Engineer: The target is the C-terminal domain-containing protein of the microcin J25-processing McjB type from Dyadobacter, possibly just one domain of it: MSKIGKLIRRWRNLSGPEKWIFLRATWCLLWIKAGLVLLPFPTFRKWYHRLSSPSRLQEPDPGLTQRTVWAVDTAANLLPLELLCLPRALATKYLLRNFPALTLEIGIEINPAKQFEAHAWVEQNGNIIIGRWPETVSYKRLWVWE

The starting minibinder is: SMSPDETDAVLARIKLRIQEVVFKLMVEGGPELRRRLYDLMEEYVRVYEDAGGRVKSQKLREMYVPVKRILDEARQ

Folding the sequences together gives this model.
């Protein structure tokens, strides 16, 4: 089955709410990537902080959380852009901004070649919801995104 | 020697540069960014230790521990 045929079938199998979450994730990844590329980091951080402020705290919805994470990863894999850990973490935190106890973590690991590897991920109540790494690495937390 | 206020200002500037390089590393990698990150982390530790840990900002003190740990691992 062609890539286009698989994409059409996947789209047709999504529910209306899942389609909406996917479209929001796609748009979110696009503006975050554009901001990371086009703006000075202090400017992007200020804008992101402002836009990602919760409007009304809601009780956690694990189903919505799982669907949102799925949508972010799926859209990031499908877009013709390099969307690695940081855009995905930022998009997830933005989309779930009204849920409590979300933190975006920044960490560093040293690979066997003695080179730094940087990573970003999101936790909810201390549990990684997106950006999990394999057991062969151990990122040390450097700071929490503020 | 520097005053605690001067130390805090220097460390805050280095912290911002570390954060910017880490973000660039996550977007576009490369050996130049890794070397710059290493140099910035060494500068942070050097300034912190030269001040004898007399750093007023809690966030600047909290960053020292993981930065020092990462550098010690890189040197082994």
């Amino acid at each position: 089955m062609s890539k286009i045929g698989k994409l059409i079938r996947r789209w047709r199998n999504l529910s209306g709410p899942e389609k909406w979450i996917f479209l929001r994730a796609t748009w979110c990844l696009l503006w975050i990537k554009a901001g990371l590329v086009l703006l000075p980091f202090p400017t992007f951080r200020k804008w992101y902080h402002r836009l990602s402020s919760p409007s009304r705290l809601q009780e956690p919805d694990p189903g919505l959380t799982q669907r949102t994470v799925w949508a972010v990863d799926t859209a990031a894999n499908l877009l013709p852009l390099e969307l690695l850990c940081l855009p995905r973490a930022l998009a997830t935190k933005y989309l779930l901004r009204n849920f409590p106890a979300l933190t975006l973590e920044i960490g560093i690991e040293i690979n066997p070649a003695k080179q730094f590897e940087a990573h970003a991920w999101v936790e909810q109540n201390g549990n990684i919801i997106i950006g999990r790494w394999p057991e062969t690495v151990s990122y040390k937390r450097l700071w929490v995104w503020e | 020697s520097m005053s605690p206020d001067e130390t805090d200002a220097v460390l805050a500037r280095i912290k911002l540069r570390i954060q910017e390089v880490v973000f660039k590393l996550m977007v576009e990698g490369g050996p130049e960014l890794r070397r710059r990150l290493y140099d910035l982390m060494e500068e942070y530790v050097r300034v912190y230790e030269d001040a004898g840990g007399r750093v007023k900002s809690q966030k600047l003190r909290e960053m020292y521990v993981p930065v020092k740990r990462i550098l010690d691992e890189a040197r082994q």

Where do they meet?

Analyst: On binder helix 1, F23 and M26 occupy a largely hydrophobic patch around target F41, L86, I106 and W143. Helices 2 and 3 gather around target F116, and helix 3 also reaches the strand carrying target K140 and L142. All structures and binding effects here are predictions, so experiments might disagree.

Engineer: What happens with Q19I and E73F?

Analyst: Predicted affinity decreases sharply. Isoleucine keeps contact with target W143 but loses glutamine's hydrogen bond to target R45. On helix 3, phenylalanine touches target I110, giving up a salt bridge to K140 and a backbone hydrogen bond to K114. Either substitution could be responsible.

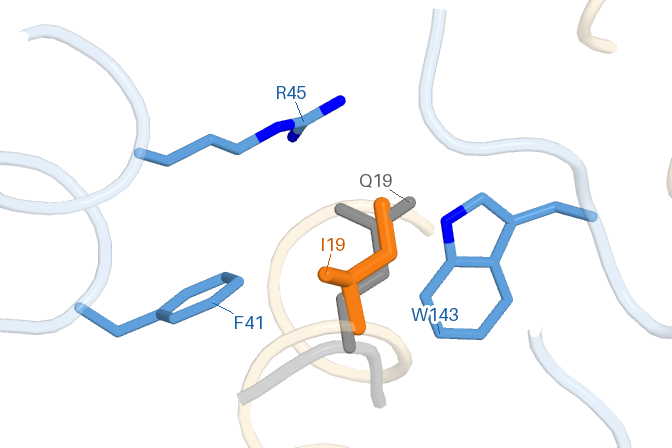
Q19I beside target F41, R45 and W143, with the old side chain gray, the new one orange and target residues blue. Here and below, any dashes link polar atoms that lie close in one sampled model; the text goes by what most predictions agree on, which may be fewer bonds.

Engineer: And R34W with L37F, on helix 2?

Analyst: This variant ranks about the same, so the start remains the running best. Tryptophan loses the salt bridge to target E117 but keeps the hydrogen bond to the F116 backbone. Phenylalanine shifts from target F116 to I108 and L142. Gains and losses may cancel.

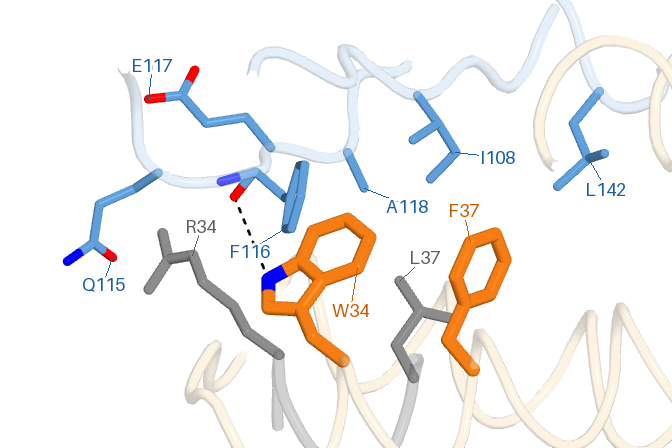
R34W and L37F near target I108, F116, E117 and L142.

Engineer: What about Q19F alone?

Analyst: It is expected to hurt. The ring reaches more of the target, including F41, I106 and W145, but cannot hydrogen-bond to R45. A polar side chain may suit this spot better.

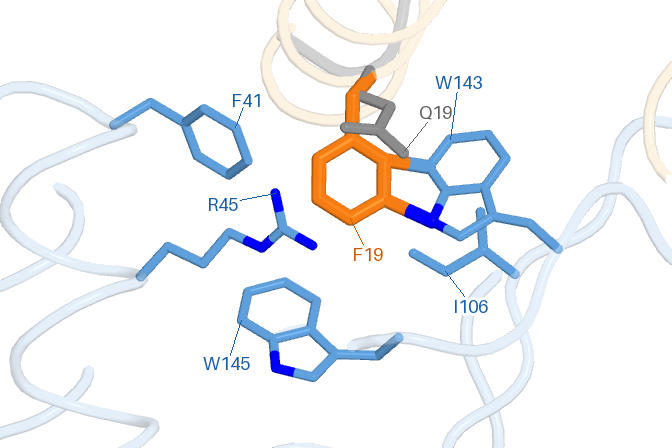
Q19F among target F41, R45, I106, W143 and W145.

Engineer: And smaller residues, Q19S with E20A?

Analyst: The pair ranks worse. Serine also lacks the bond to target R45, and alanine loses glutamate's contact with target F41. Both may be too short.

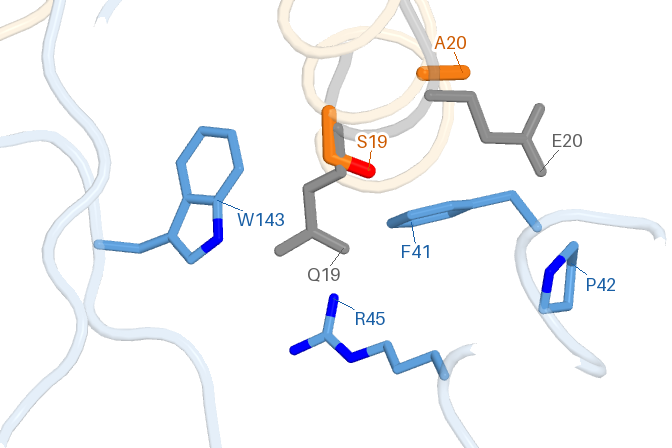
Q19S and E20A near target F41, R45 and W143.

Engineer: How does F23W fare?

Analyst: Predicted affinity is essentially unchanged, and the substitution is not kept. Tryptophan retains target F41, L86 and W145 while exchanging I106 and W143 for L36, suggesting that the patch tolerates a larger ring without rewarding it.

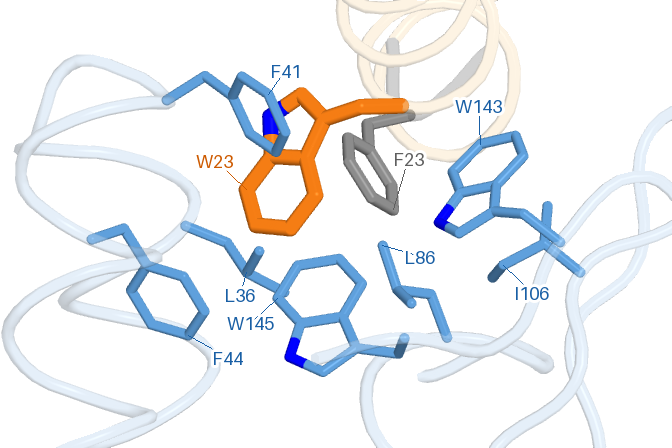
F23W among target L36, F41, L86, I106, W143 and W145.

Engineer: What does L37Y do?

Analyst: It is expected to reduce affinity greatly. Tyrosine adds target I108 and L142 to leucine's F116 contact, but binder M41 loses target F116 and binder R69 loses target K140. The variant containing L37F loses those too without a penalty, so the contacts do not explain this drop.

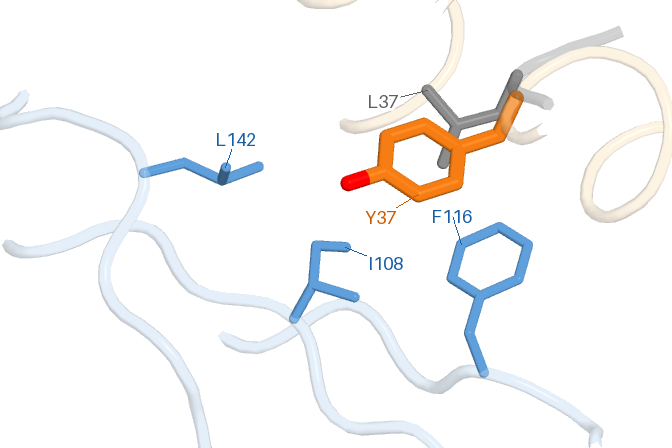
L37Y beside target I108, F116 and L142.

Engineer: And M26G?

Analyst: It ranks far worse. Methionine spans target C85, L86, I106 and the strand from A118 to A120, whereas glycine only grazes L84 and A118. It probably leaves a cavity and may loosen the helix.

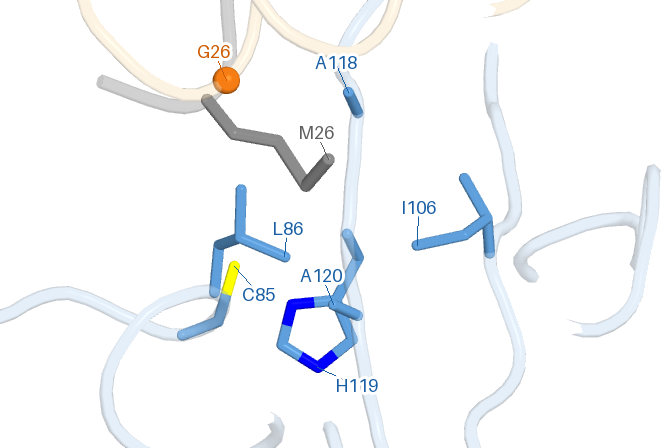
M26G near target L86, I106, A118 and A120.

Engineer: What about P66N, on helix 3?

Analyst: Predicted affinity increases, making this the running best. Proline simply rests against target L142, while asparagine also hydrogen-bonds to its backbone and touches R141. Binder R69 gains a bond to the target R141 backbone too. Exposed strand backbone offers partners for an amide, which may explain the benefit.

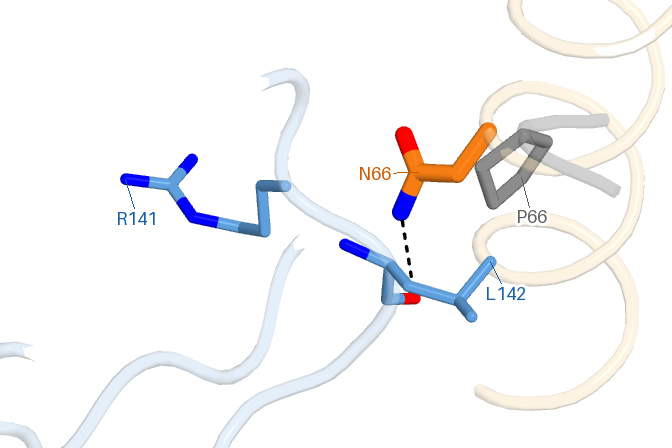
P66N beside target R141 and L142.

Engineer: From there, how do Q19V and F23D fare?

Analyst: They are expected to hurt badly. Valine keeps the contact with target W143. Aspartate gains a salt bridge to target R45 and a hydrogen bond to W145, but loses I106 and W143. Burying a charge in place of a ring may cost more than those bonds return, though valine could contribute.

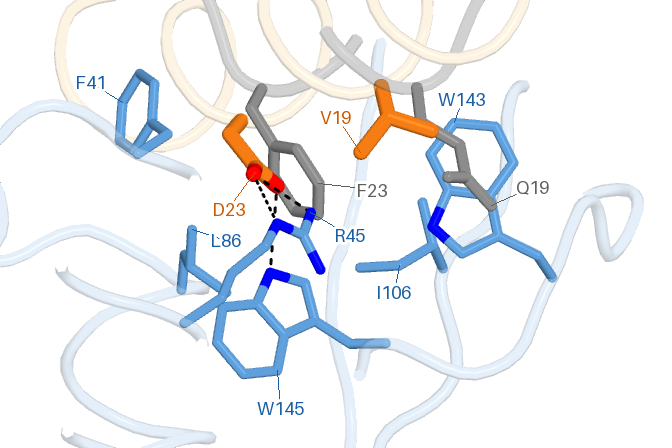
F23D and Q19V near target F41, R45, W143 and W145.

Engineer: And N66L with E73Q?

Analyst: Predicted affinity decreases steeply. Leucine touches target L142 but cannot bond to its backbone, and binder R69 loses its backbone partner too. Neutral glutamine gives up target I110 and the K140 salt bridge. The effects cannot be separated here.

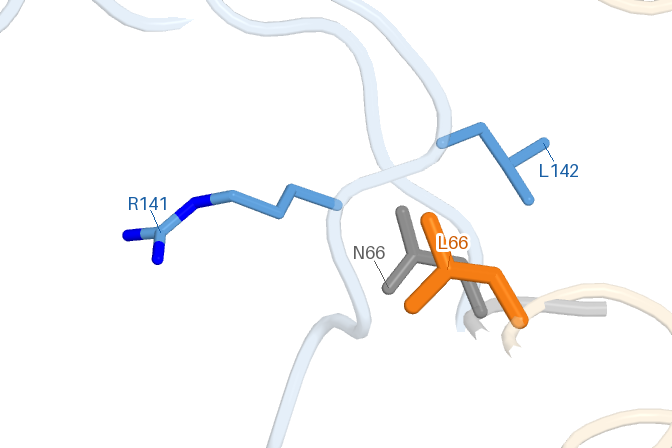
N66L beside target R141 and L142.

Engineer: What does M26Q do?

Analyst: It is expected to reduce affinity. Glutamine hydrogen-bonds to the backbone of target L86 and A118 but loses I106, H119 and A120. Nonpolar filling seems to matter more here than added bonds.

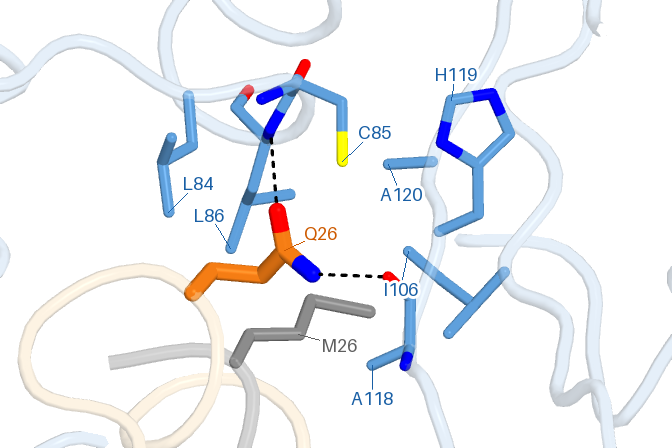
M26Q among target L86, I106, A118, H119 and A120.

Engineer: And M26V?

Analyst: It also ranks worse. Valine is nonpolar but short, keeping only target L86 and A118, which suggests that methionine's reach matters as well.

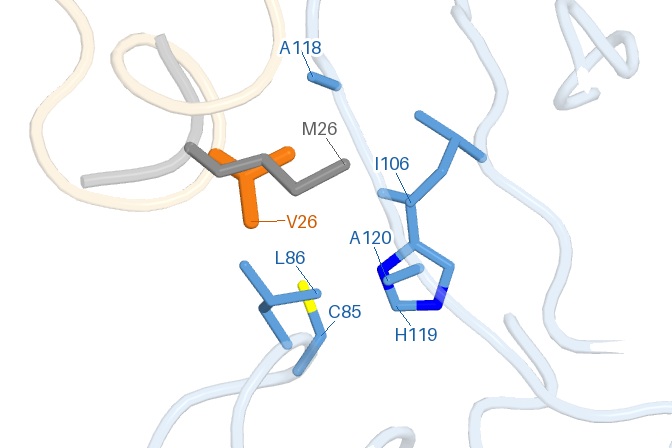
M26V near target L86, I106, A118 and A120.

Engineer: How about N66F with I70F?

Analyst: This variant ranks much worse. The hydrogen bonds to the backbone of target R141 and L142 disappear. Binder F70 keeps target I108 and F116 and adds I110, but leaves K140 and L142. Both substitutions may weaken the hold on that strand.

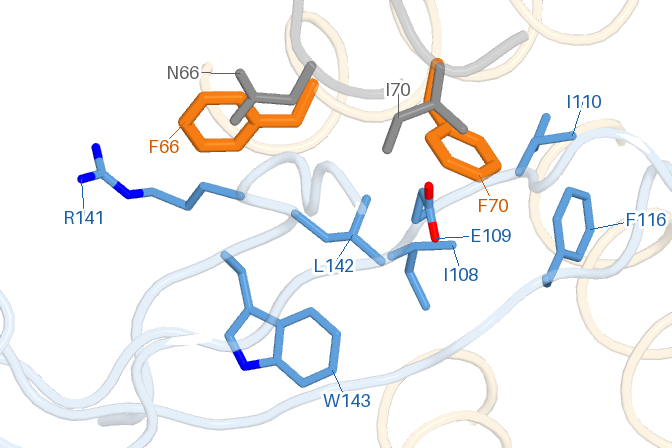
I70F and N66F near target I108, I110, F116, R141 and L142.

Engineer: And Y38S with N66Q?

Analyst: Predicted affinity decreases. Serine still touches target F116, though it offers less surface than tyrosine. Glutamine retains an amide, yet the bonds to the target R141 and L142 backbone are lost. Its extra length may spoil the geometry, but neither substitution is isolated.

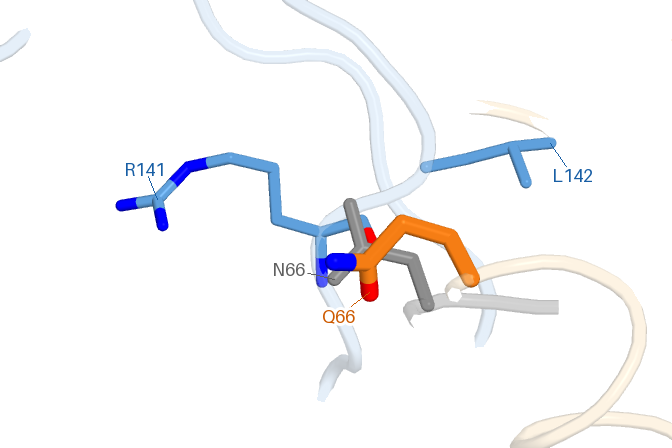
N66Q beside target R141 and L142.

Engineer: What happens with F23Y and A74Y?

Analyst: Together they are expected to enhance affinity, and both enter the running best. Binder Y23 keeps target F41, W143 and W145 but loses L86 and I106. Binder Y74 retains alanine's contacts with target I110 and F116, and adds packing and a backbone hydrogen bond with K114. Which substitution helps remains unresolved.

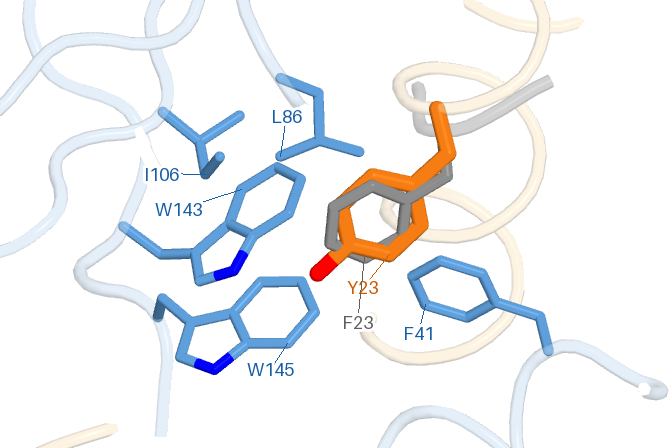
F23Y among target F41, L86, I106, W143 and W145.

Engineer: And Y23F with V27E?

Analyst: The pair ranks better and becomes the running best. Restored phenylalanine regains target L86 and adds L36 and F44. Where valine only brushes target L84, glutamate forms a salt bridge with K33 and lies against L86 and P87. Both could contribute, despite lost contacts at binder V22 and L25.

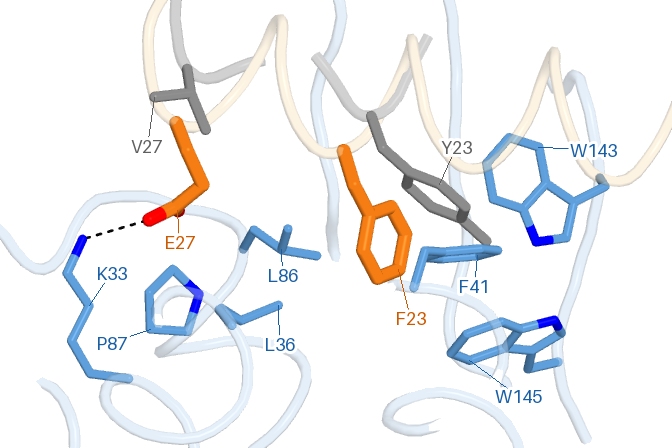
Y23F and V27E near target K33, L36, F41, L86 and P87.

Engineer: What about E73F alone?

Analyst: It is expected to hurt, so glutamate stays. Both side chains touch target I110, but only glutamate pairs with K140. Every variant replacing binder E73 ranks lower, consistent with that charge pair mattering.

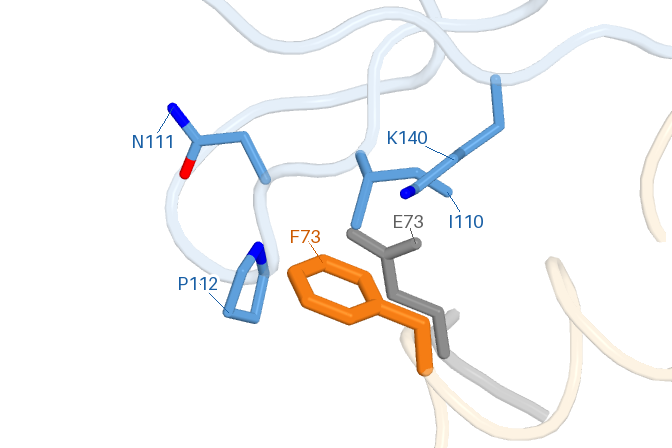
E73F beside target I110, P112 and K140.

Engineer: Which design ranks best overall?

Analyst: The one carrying V27E, P66N and A74Y, with predicted affinity far above the start: SMSPDETDAVLARIKLRIQEVVFKLMEEGGPELRRRLYDLMEEYVRVYEDAGGRVKSQKLREMYVNVKRILDEYRQ

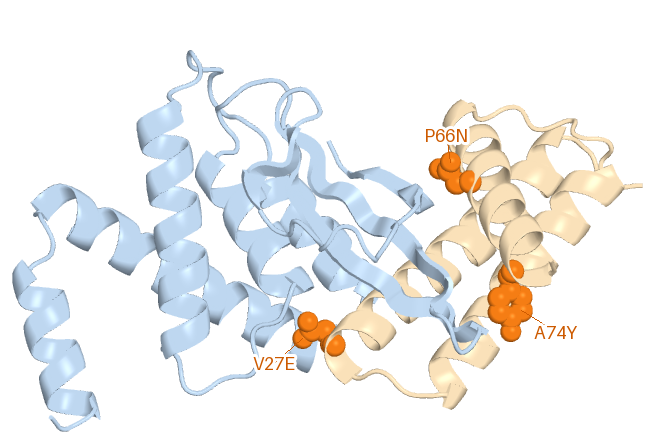
The final complex, with the target pale blue, the binder pale orange and the side chains from V27E, P66N and A74Y as orange spheres.

Engineer: So what does this target want from a binder?

Analyst: On helix 1, the predictions favor an aromatic residue at binder position 23 against target F41 and W145, and a long, nonpolar methionine at 26 reaching target I106 and A120. Binder L37, Y38, M41 and I70 surround target F116, joined by Y74 in the best design.

They also favor well-placed polar groups: binder N66 against the target L142 backbone, binder E73 opposite target K140, and binder E27 opposite target K33, although the support for E27 and Y74 comes only from paired substitutions. Glutamine remains preferred at binder position 19, even though its bond to target R45 is absent from the final design.

The predictions argue against shortening binder M26 or making it polar, placing tyrosine at 37, or removing the charge at 73. Variants with aspartate at 23, or longer or nonpolar residues replacing N66, also fare poorly. Extra contacts alone do not ensure higher predicted affinity.